The target was an anti-anti-sigma factor from Saccharopolyspora, or possibly one domain of it.

Target sequence: MSATSTTFGLVPPQASPSGVQQAPDIPAPARGDRPQRRADHHGGALELRLDRPSSDTIVLAVHGEVDTSTVRRLRELLWHRLASCTGTVVLDLSAMTFVNTSGLHLLDQCQRRAEEHDISFRVVRDDQGLLLRLLDLADAHVRFLVHADLRSALSPR

Starting minibinder sequence: MTLKELIDIRYDRLISKLKGEPKEIKKEAINLAFYIFGQANKDALERNPEAYELFLERKRMAKEWGKNN

Folding the sequences together gives this model.
């Protein structure tokens, strides 16, 4: 990856066919009353599972937290596949329990790379609704397809 | 609409939407909003130094607001 300043288009979404489960249903509020964890959880509890459900599709499932300490490992698994796969890469965040700005930046970078190589990059939202809540609060218009569940993300349509 | 006007409209909308959110959510949403806008308007900001300075000023203001509210 070049370190030079690169022009890349995170443009407003066009009339995207990703209207699958982009329903205006507001995710149930995550109860923030769980005590803020200090260092006891150690942030390193990230499990990644790579599956190949078909010859042109790869699924990377994420369990746990995506933050500054874990995002590099996630990027390393995705980056080469977003340039060498000729089909679909699904990032399944359904079991993700936390994401910070580093993780969100990675999603944007993955979409840009997928576009450069004609790869379909699809994201399954987390069950807690944090991804869509942050995108909505930030008025962020993303171009990658966000699905409610893995089955939808694996559908040809 | 001018790029400077768009920056201010987006700033006002962001602050209004974040009113009452927990501080951690405000922090992440602010960081995301300015990142996304900066990327989406990179070429236009490069061609308009006054708008770029305003963009940076509003980013600082939002972060300060999020810390104090």
């Amino acid at each position: 990856m070049s370190a030079t300043s690169t022009t890349f288009g995170l443009v407003p979404p066009q009339a995207s066919p990703s209207g699958v489960q982009q329903a205006p249903d507001i995710p149930a509020p995550a109860r923030g009353d769980r005590p803020q964890r200090r260092a006891d959880h150690h942030g390193g509890a990230l499990e990644l599972r790579l599956d190949r459900p078909s010859s042109d599709t790869i699924v990377l499932a994420v369990h746990g937290e995506v933050d500054t300490s874990t995002v590099r490992r996630l990027r390393e698994l995705l980056w080469h596949r977003l340039a060498s796969c000729t089909g679909t890469v699904v990032l399944d965040l359904s079991a993700m329990t936390f994401v910070n700005t580093s993780g969100l930046h990675l999603l944007d970078q993955c979409q840009r790379r997928a576009e450069e190589h004609d790869i379909s990059f699809r994201v399954v939202r987390d069950d807690q609704g944090l991804l869509l809540r942050l995108l909505d609060l930030a008025d962020a218009h993303v171009r990658f397809l966000v699905h409610a569940d893995l089955r939808s993300a694996l559908s040809p349509r | 609409m001018t790029l400077k006007e768009l920056i201010d409209i987006r700033y006002d909308r962001l602050i209004s939407k974040l009113k009452g959110e927990p501080k951690e959510i405000k922090k992440e949403a602010i960081n995301l909003a300015f990142y996304i806008f900066g990327q989406a308007n990179k070429d236009a900001l490069e061609r308009n130094p006054e708008a770029y300075e305003l963009f940076l000023e509003r980013k600082r203001m939002a972060k300060e607001w999020g810390k104090n509210n």

All structures and effects on binding described here were predicted by computation, and none was measured.

The first candidate, p.Leu18Tyr, was predicted to be severely damaging relative to the starting design. Leu18, in the binder's first helix, had rested against target Leu137, and with tyrosine there the complex could not be modelled reliably. A longer, rigid ring ending in a hydroxyl probably fitted poorly where two leucines had met. The starting design remained the running best.

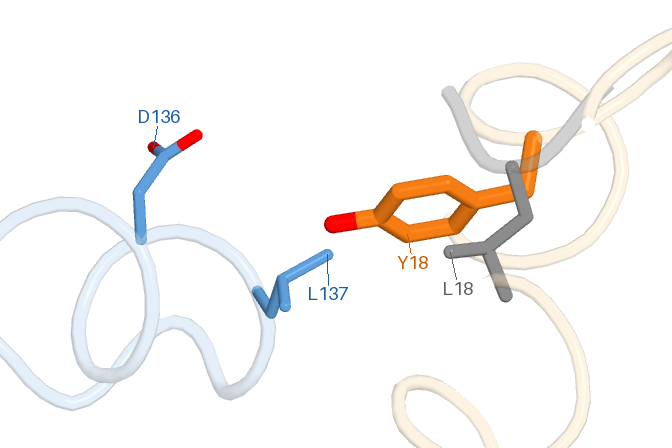
The p.Leu18Tyr edit beside target Asp136 and Leu137, with the old side chain in gray, the new one in orange and target residues in blue. Only one of the repeated predictions is pictured each time, with dashes for its possible hydrogen bonds; a bond that most other predictions lack is treated as absent in the text.

With p.Arg13Leu + p.Glu21Asp came a large predicted loss, and the pair was dropped. Binder Arg13, in the first helix, had formed a salt bridge with target Asp139, while Glu21, in the following loop, had paired with target Arg133 and lain against Leu137. No dependable binding mode emerged. Leucine removes one charge and aspartate shortens the reach of the other, so either could have been responsible.

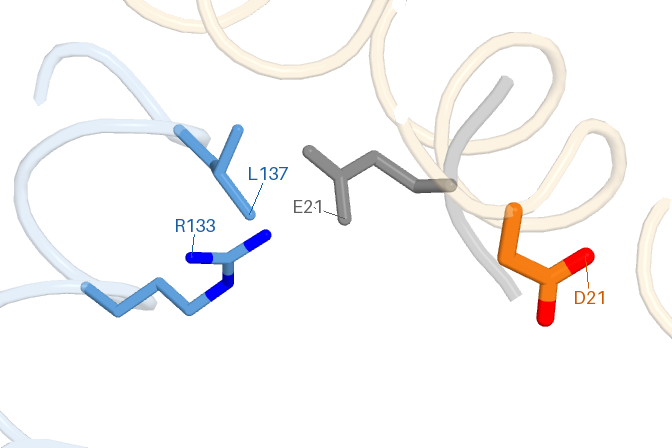
The p.Glu21Asp edit near target Arg133 and Leu137, laid onto the earlier pose.

The combination p.Leu14Val + p.Leu32Ile + p.Ile36Phe came out ahead in the prediction and became the running best. In the binder's second helix, Ile36 had only grazed target Ala140, whereas Phe36 lay against Leu104, Asp108, Ala140 and Val142. Ile32 kept the leucine's contacts with target Leu104 and Ala138 but exchanged Leu135 and Ala140 for Thr101 and Leu134. Val14, in the first helix, stayed marginal. As the binder shifted, its Ala29 settled on target Ala138 and its Arg10 hydrogen-bonded to that residue's backbone. Fuller coverage of a largely hydrophobic patch was a plausible explanation, although no edit could be credited individually.

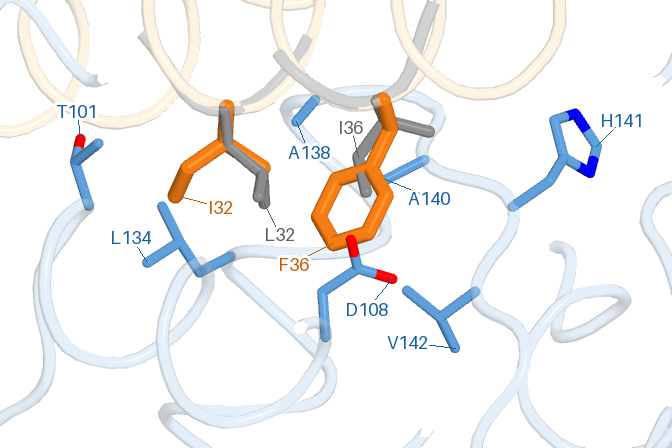
The p.Leu32Ile and p.Ile36Phe edits among target Thr101, Asp108, Leu134, Ala138, Ala140 and Val142, with the old binder laid onto the new pose.

Next, p.Lys17Ala + p.Glu46Lys was expected to hurt badly and was not kept. From the binder's first helix, Lys17 had made a salt bridge and a backbone hydrogen bond with target Asp136, also touching Leu137 and Asp139. Alanine merely brushed Leu137, and the binder docked differently. Position 46, in the second helix, had no consistent target contact with either charge, making the lost lysine the likelier cause.

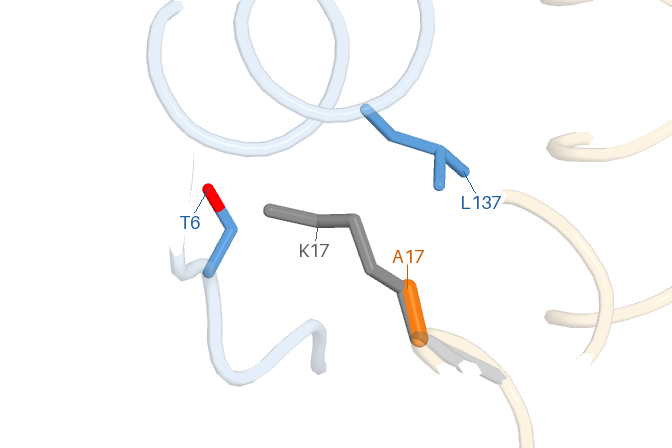
The p.Lys17Ala edit with target Thr6 and Leu137, the old binder laid onto the new pose.

The candidate p.Glu21Asp + p.Leu32Met, with methionine replacing the running best's isoleucine (p.Ile32Met), also carried p.Tyr35Ile, and it fell far behind in the prediction. The edits altered binder Glu21's partnership with target Arg133, Ile32's hydrophobic seat, and Tyr35, a second-helix residue that had lain on target His105 and hydrogen-bonded to Asp108. No reliable complex was obtained, so a shorter acid, a more flexible side chain and a missing ring all remained suspects. None was carried forward.

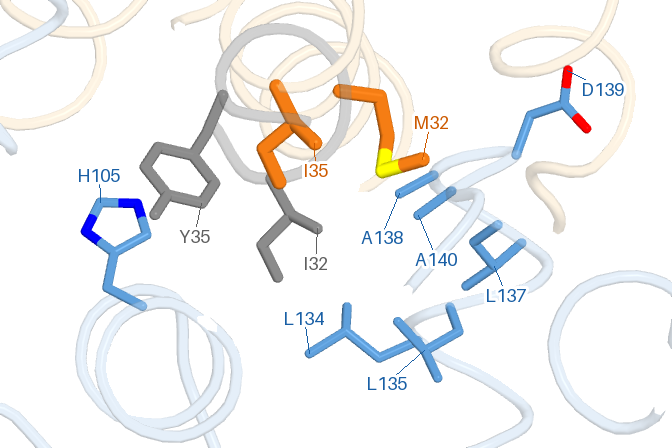
The p.Ile32Met and p.Tyr35Ile edits near target His105, Leu134, Leu137 and Ala138, laid onto the earlier pose.

On its own, p.Lys17Pro was predicted to impair binding greatly and was discarded. The binder moved, and its Pro17 kept none of the lysine's hold on target Asp136, Leu137 and Asp139. Proline may also have distorted the helix, but the similar result with alanine pointed to a shared cause, the absence of a long, positive side chain beside the target's aspartates.

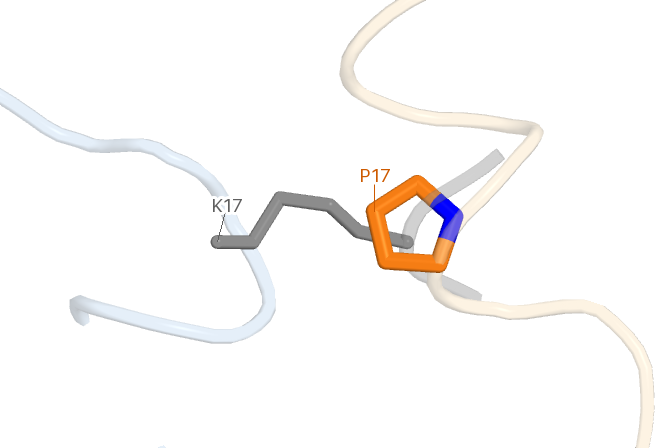
The p.Lys17Pro edit, with the old binder laid onto the new pose and no target residue near enough to draw.

The edit p.Ala29Lys brought a steep predicted loss, leaving the running best unchanged. Ala29, in the binder's second helix, had fitted against target Leu137 and Ala138. Lysine retained only Leu137, in a different docking arrangement. The site seemed to offer room for a methyl group but little for a long, charged chain.

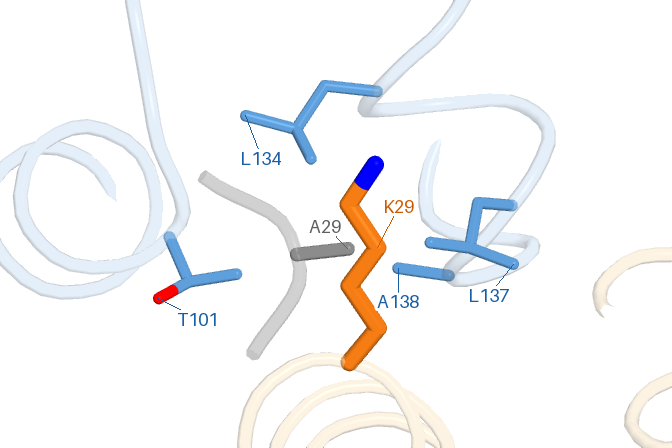
The p.Ala29Lys edit beside target Thr101, Leu134, Leu137 and Ala138.

For p.Pro22Ser + p.Glu24Ser there was a predicted gain, and both edits entered the running best. Neither binder position, one in the loop and one early in the second helix, held a lasting target contact before or after. The pose adjusted and binder Arg13 added packing to its salt bridge with target Asp139. An effect on how the loop positioned the helices was conceivable, but direct contacts did not explain the result.

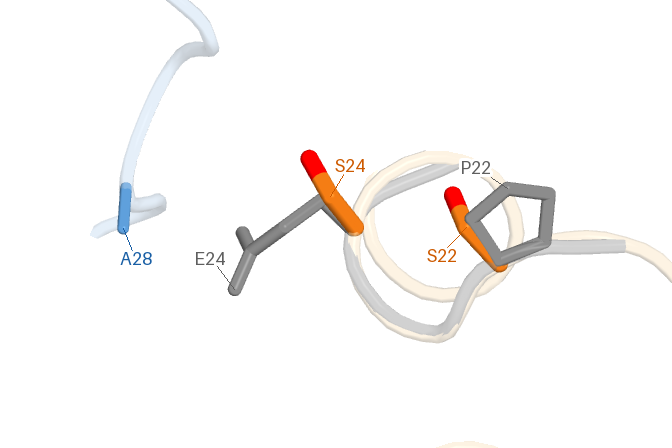
The p.Glu24Ser and p.Pro22Ser edits with target Ala28, the old binder laid onto the new pose.

The pair p.Glu21Ala + p.Glu28Asp was predicted to be very damaging and was set aside. Binder Ala21 lost both target Arg133 and Leu137. In the second helix, Glu28 had touched target Asn100 and hydrogen-bonded to the backbone and side chain of Thr101, whereas Asp28 simply leaned on Thr101 in a shifted pose. Polar interactions thus vanished at both sites, and their shares of the loss could not be separated.

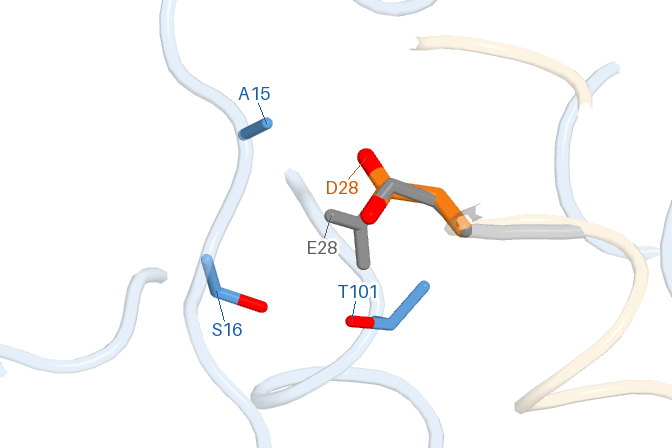
The p.Glu28Asp edit with target Ala15, Ser16 and Thr101, the old binder laid onto the new pose.

Combining p.Lys27Arg + p.Ala29Thr + p.Phe36Ile, all in the second helix, was expected to hurt substantially, and the running best stood. Binder Arg27 only skimmed target Gln21, and Thr29 kept the alanine's partners. Ile36 held target Ala140 and Val142 but no longer reached Leu104 or Asp108, while binder Ile32 slipped off target Leu134. A new salt bridge from binder Lys17 to target Asp139 apparently did not offset the thinner hydrophobic packing, though crowding by threonine could also have contributed.

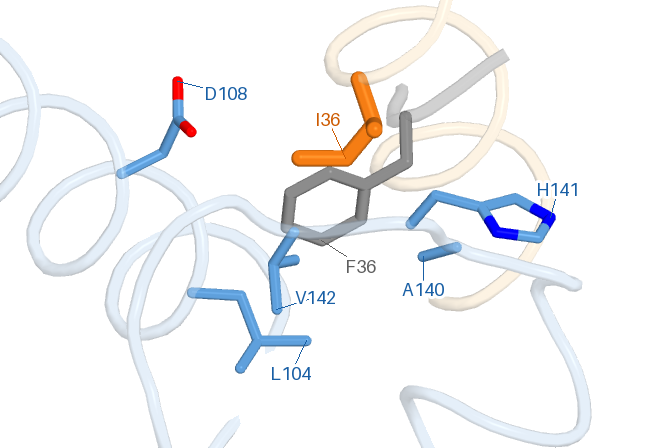
The p.Phe36Ile edit among target Leu104, Asp108, Ala140, His141 and Val142.

The single edit p.Tyr35Phe was predicted to improve binding and was adopted into the running best. Removing the hydroxyl ended the hydrogen bond to target Asp108, but the ring stayed on His105 and now also met Thr101. In the adjusted pose, binder Ile25 packed against target Leu134 and Ile32 gained a backbone hydrogen bond with Thr101. Binder Glu28 gave up target Asn100 and its Thr101 hydrogen bonds for contact with Phe98. Letting the ring and helix reseat seemed to be worth more than the polar bonds surrendered.

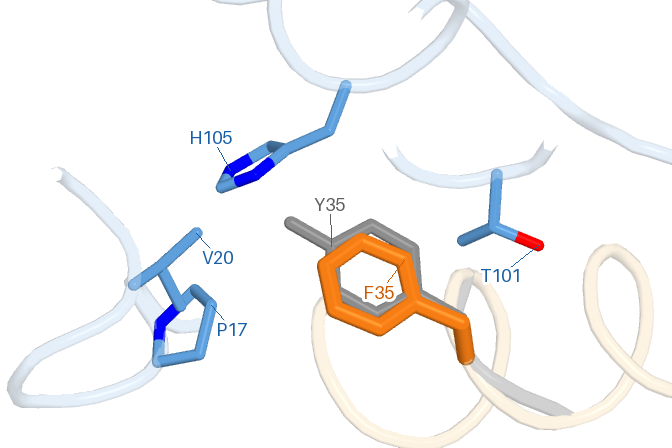
The p.Tyr35Phe edit near target Pro17, Val20, Thr101 and His105, with the old binder laid onto the new pose.

The candidate p.Glu28Asp + p.Phe36Leu + p.Ala40Ile came out far behind in the prediction and was not retained. Binder Glu28 had been against target Phe98, and Phe36 against Leu104, Asp108 and Val142. Ala40, further along the same helix, had lightly touched the target's Pro12 to Gln14 loop. The variant had no convincing placement. Leucine may have covered less than the ring did, but the other edits confounded that reading.

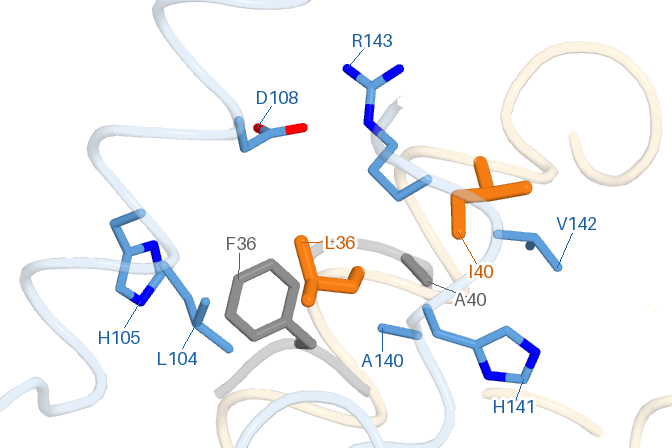
The p.Phe36Leu and p.Ala40Ile edits near target Leu104, His105, Asp108, Ala140 and Val142.

A heavy predicted loss followed p.Ala29Trp + p.Phe36Gly, which was also dropped. Binder Ala29 had sat at the edge of contact with target Leu134, Leu137 and Ala138, probably leaving too little space for an indole. Glycine removed the ring that covered target Leu104 and Val142, and it tends to loosen helices. Either could explain why no credible complex formed in the model.

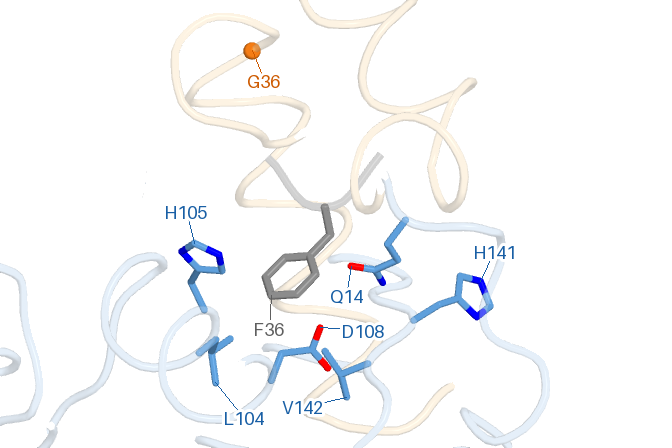
The p.Phe36Gly edit near target Leu104, His105, Asp108 and Val142, laid onto the earlier pose.

The set p.Ala33Leu + p.Phe35Val + p.Phe36Gly was predicted to impair binding severely and went no further. It enlarged binder Ala33, which had packed on target Ala138, and stripped the neighboring rings that faced target Thr101 and His105 on one side and Leu104, Asp108 and Val142 on the other. The binder's position became uncertain, plausibly because its second helix no longer matched the target's contours.

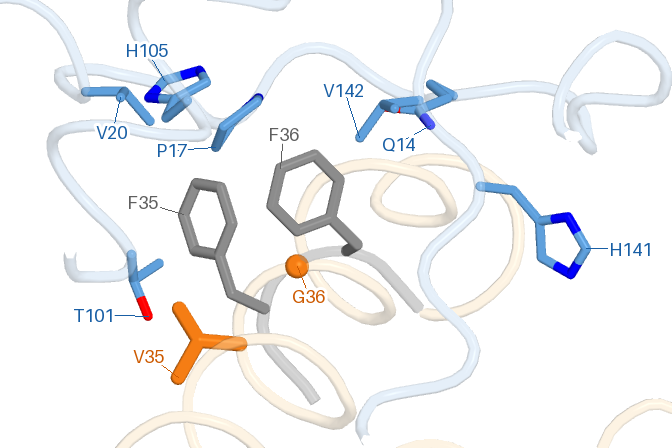
The p.Phe36Gly and p.Phe35Val edits near target Thr101, His105, His141 and Val142, laid onto the earlier pose.

The edits p.Arg10Leu + p.Glu21Lys + p.Gln39Asp were together expected to hurt greatly and were not kept. Arg10, in the binder's first helix, had formed a salt bridge with target Asp139 and hydrogen bonds to the backbone of Ala138 and Asp139, which a leucine side chain cannot do. Binder Lys21 would have faced target Arg133 with a like charge. Gln39, in the second helix, had made only glancing contacts, including target Gln14 and His105. With no trustworthy pose, disrupted charge pairing remained a likely but unproven cause.

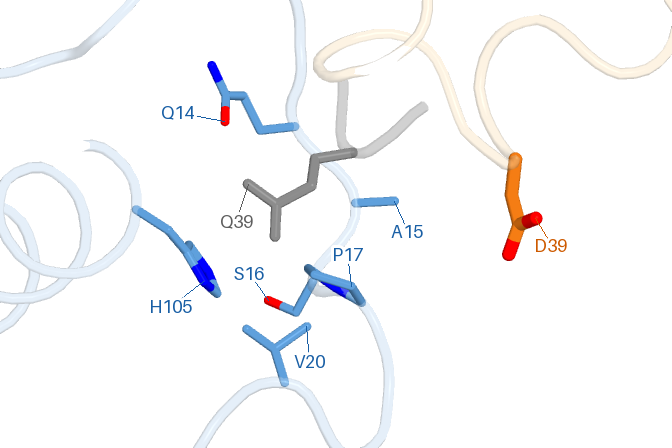
The p.Gln39Asp edit near target Gln14, Ser16, Pro17 and His105, laid onto the earlier pose.

Taken alone, p.Glu28Asp came out behind in the prediction, so glutamate stayed. Binder Asp28 left target Phe98 for Asn100 and a hydrogen bond with Thr101. In the accompanying shift, binder Ala29 gained packing on target Leu137 and Ala138 and Phe35 on Asp108, but Ile25 lost Leu134, Phe35 lost Thr101, and Ile32 lost its backbone hydrogen bond. The new polar bond apparently did not repay that rearrangement.

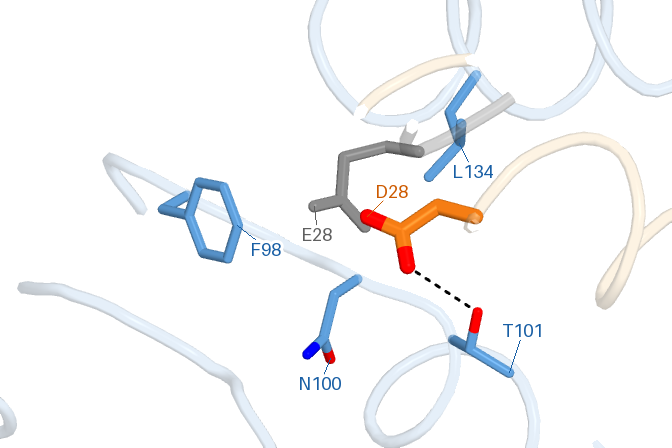
The p.Glu28Asp edit among target Phe98, Asn100, Thr101 and Leu134.

At the same position, p.Glu28Thr was predicted to be tolerated, with too little change to replace the running best. Binder Thr28 packed on target Asn100 and Leu134, and Asn31 picked up a hydrogen bond to Thr101. Binder Ile32 lost its own bond to Thr101, Phe35 traded target Thr101 for Asp108, and Phe36 left Leu104. Neither charge nor length seemed essential here, and threonine's methyl may have supplied nonpolar contact that aspartate lacked.

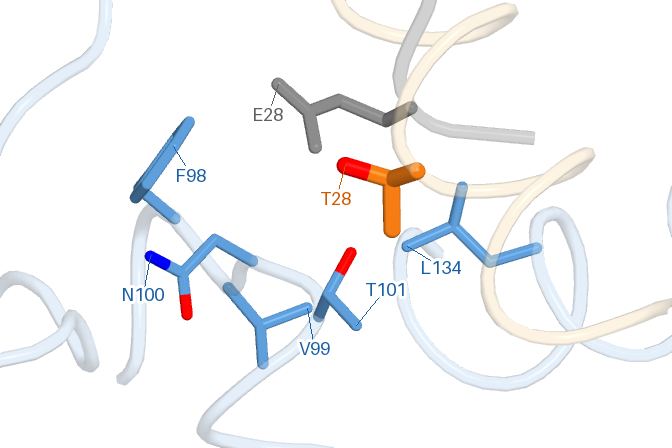
The p.Glu28Thr edit among target Phe98, Val99, Asn100, Thr101 and Leu134.

With p.Ala40Leu the prediction was essentially unchanged, and alanine was retained. Binder Ala40 had only brushed target Pro12, Pro13 and Gln14, and after a shift leucine found no stable partner. Extra hydrophobic bulk presumably offered little at this edge of the interface.

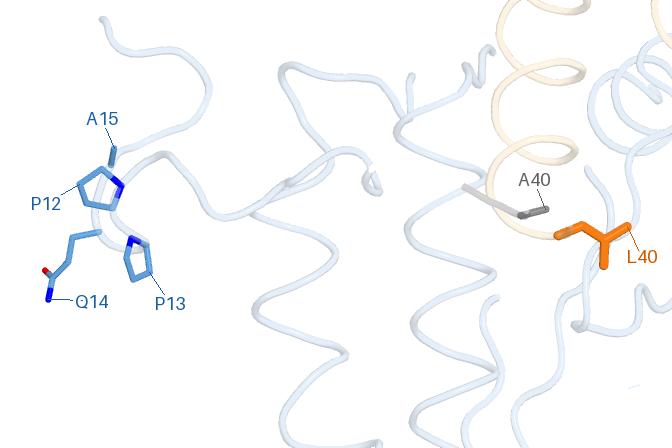
The p.Ala40Leu edit beside target Pro12, Pro13, Gln14 and Ala15.

The edit p.Ala40Phe was likewise predicted to be neutral and was not adopted. The binder's new ring reached target His141, and its Phe36 regained Ala140 as the pose moved. These additions brought no clear advantage, again suggesting a permissive, peripheral position.

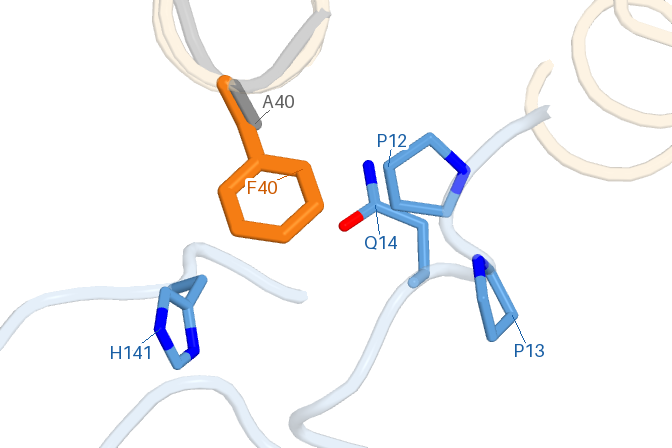
The p.Ala40Phe edit near target Pro12, Pro13, Gln14 and His141, with the old binder laid onto the new pose.

The best design overall carried p.Leu14Val + p.Pro22Ser + p.Glu24Ser + p.Leu32Ile + p.Tyr35Phe + p.Ile36Phe. It came out far ahead of the starting design in the prediction, with a confidently modelled interface.

Final sequence: MTLKELIDIRYDRVISKLKGESKSIKKEAINIAFFFFGQANKDALERNPEAYELFLERKRMAKEWGKNN

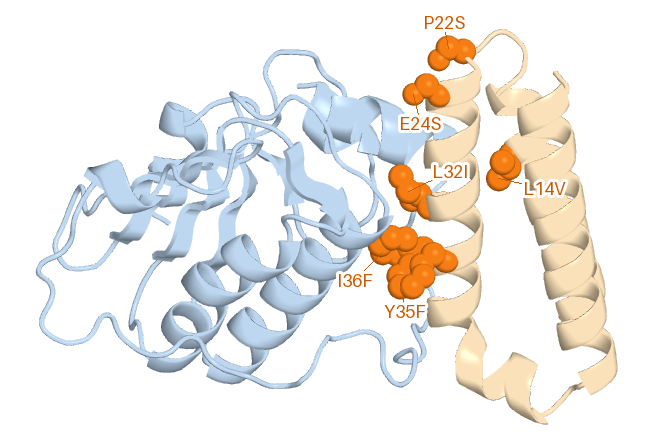
The whole final complex, with the target in pale blue, the binder in pale orange and side chains that differ from the start as orange spheres.

The predictions favored a hydrophobic second helix fitted closely to this target. Binder Ile32 lay against target Thr101, Leu104, Leu134 and Ala138, with Ile25 also on Leu134. Phenylalanine outperformed tyrosine at binder position 35, facing target Thr101 and His105, and Phe36 covered target Leu104, Asp108 and Val142. Every candidate that removed either ring fared much worse, though always alongside other edits. Small residues were favored at binder positions 29 and 33, near target Ala138, with the clearest evidence at 29.

Beside that patch, the predictions favored long, complementary charges: binder Arg10 and Arg13 toward target Asp139, Lys17 toward Asp136, and Glu21 toward Arg133. Of these, only Lys17 was changed in isolation. Binder Leu18 suited target Leu137, and serines at 22 and 24 helped as a pair without steady target contact. Binder position 28 accepted glutamate or threonine, and position 40 accepted alanine, leucine or phenylalanine. The changes to avoid, as predicted, were tyrosine at 18, proline at 17, lysine at 29 and aspartate at 28, along with combinations that disturbed the charge pairs or thinned the aromatic packing.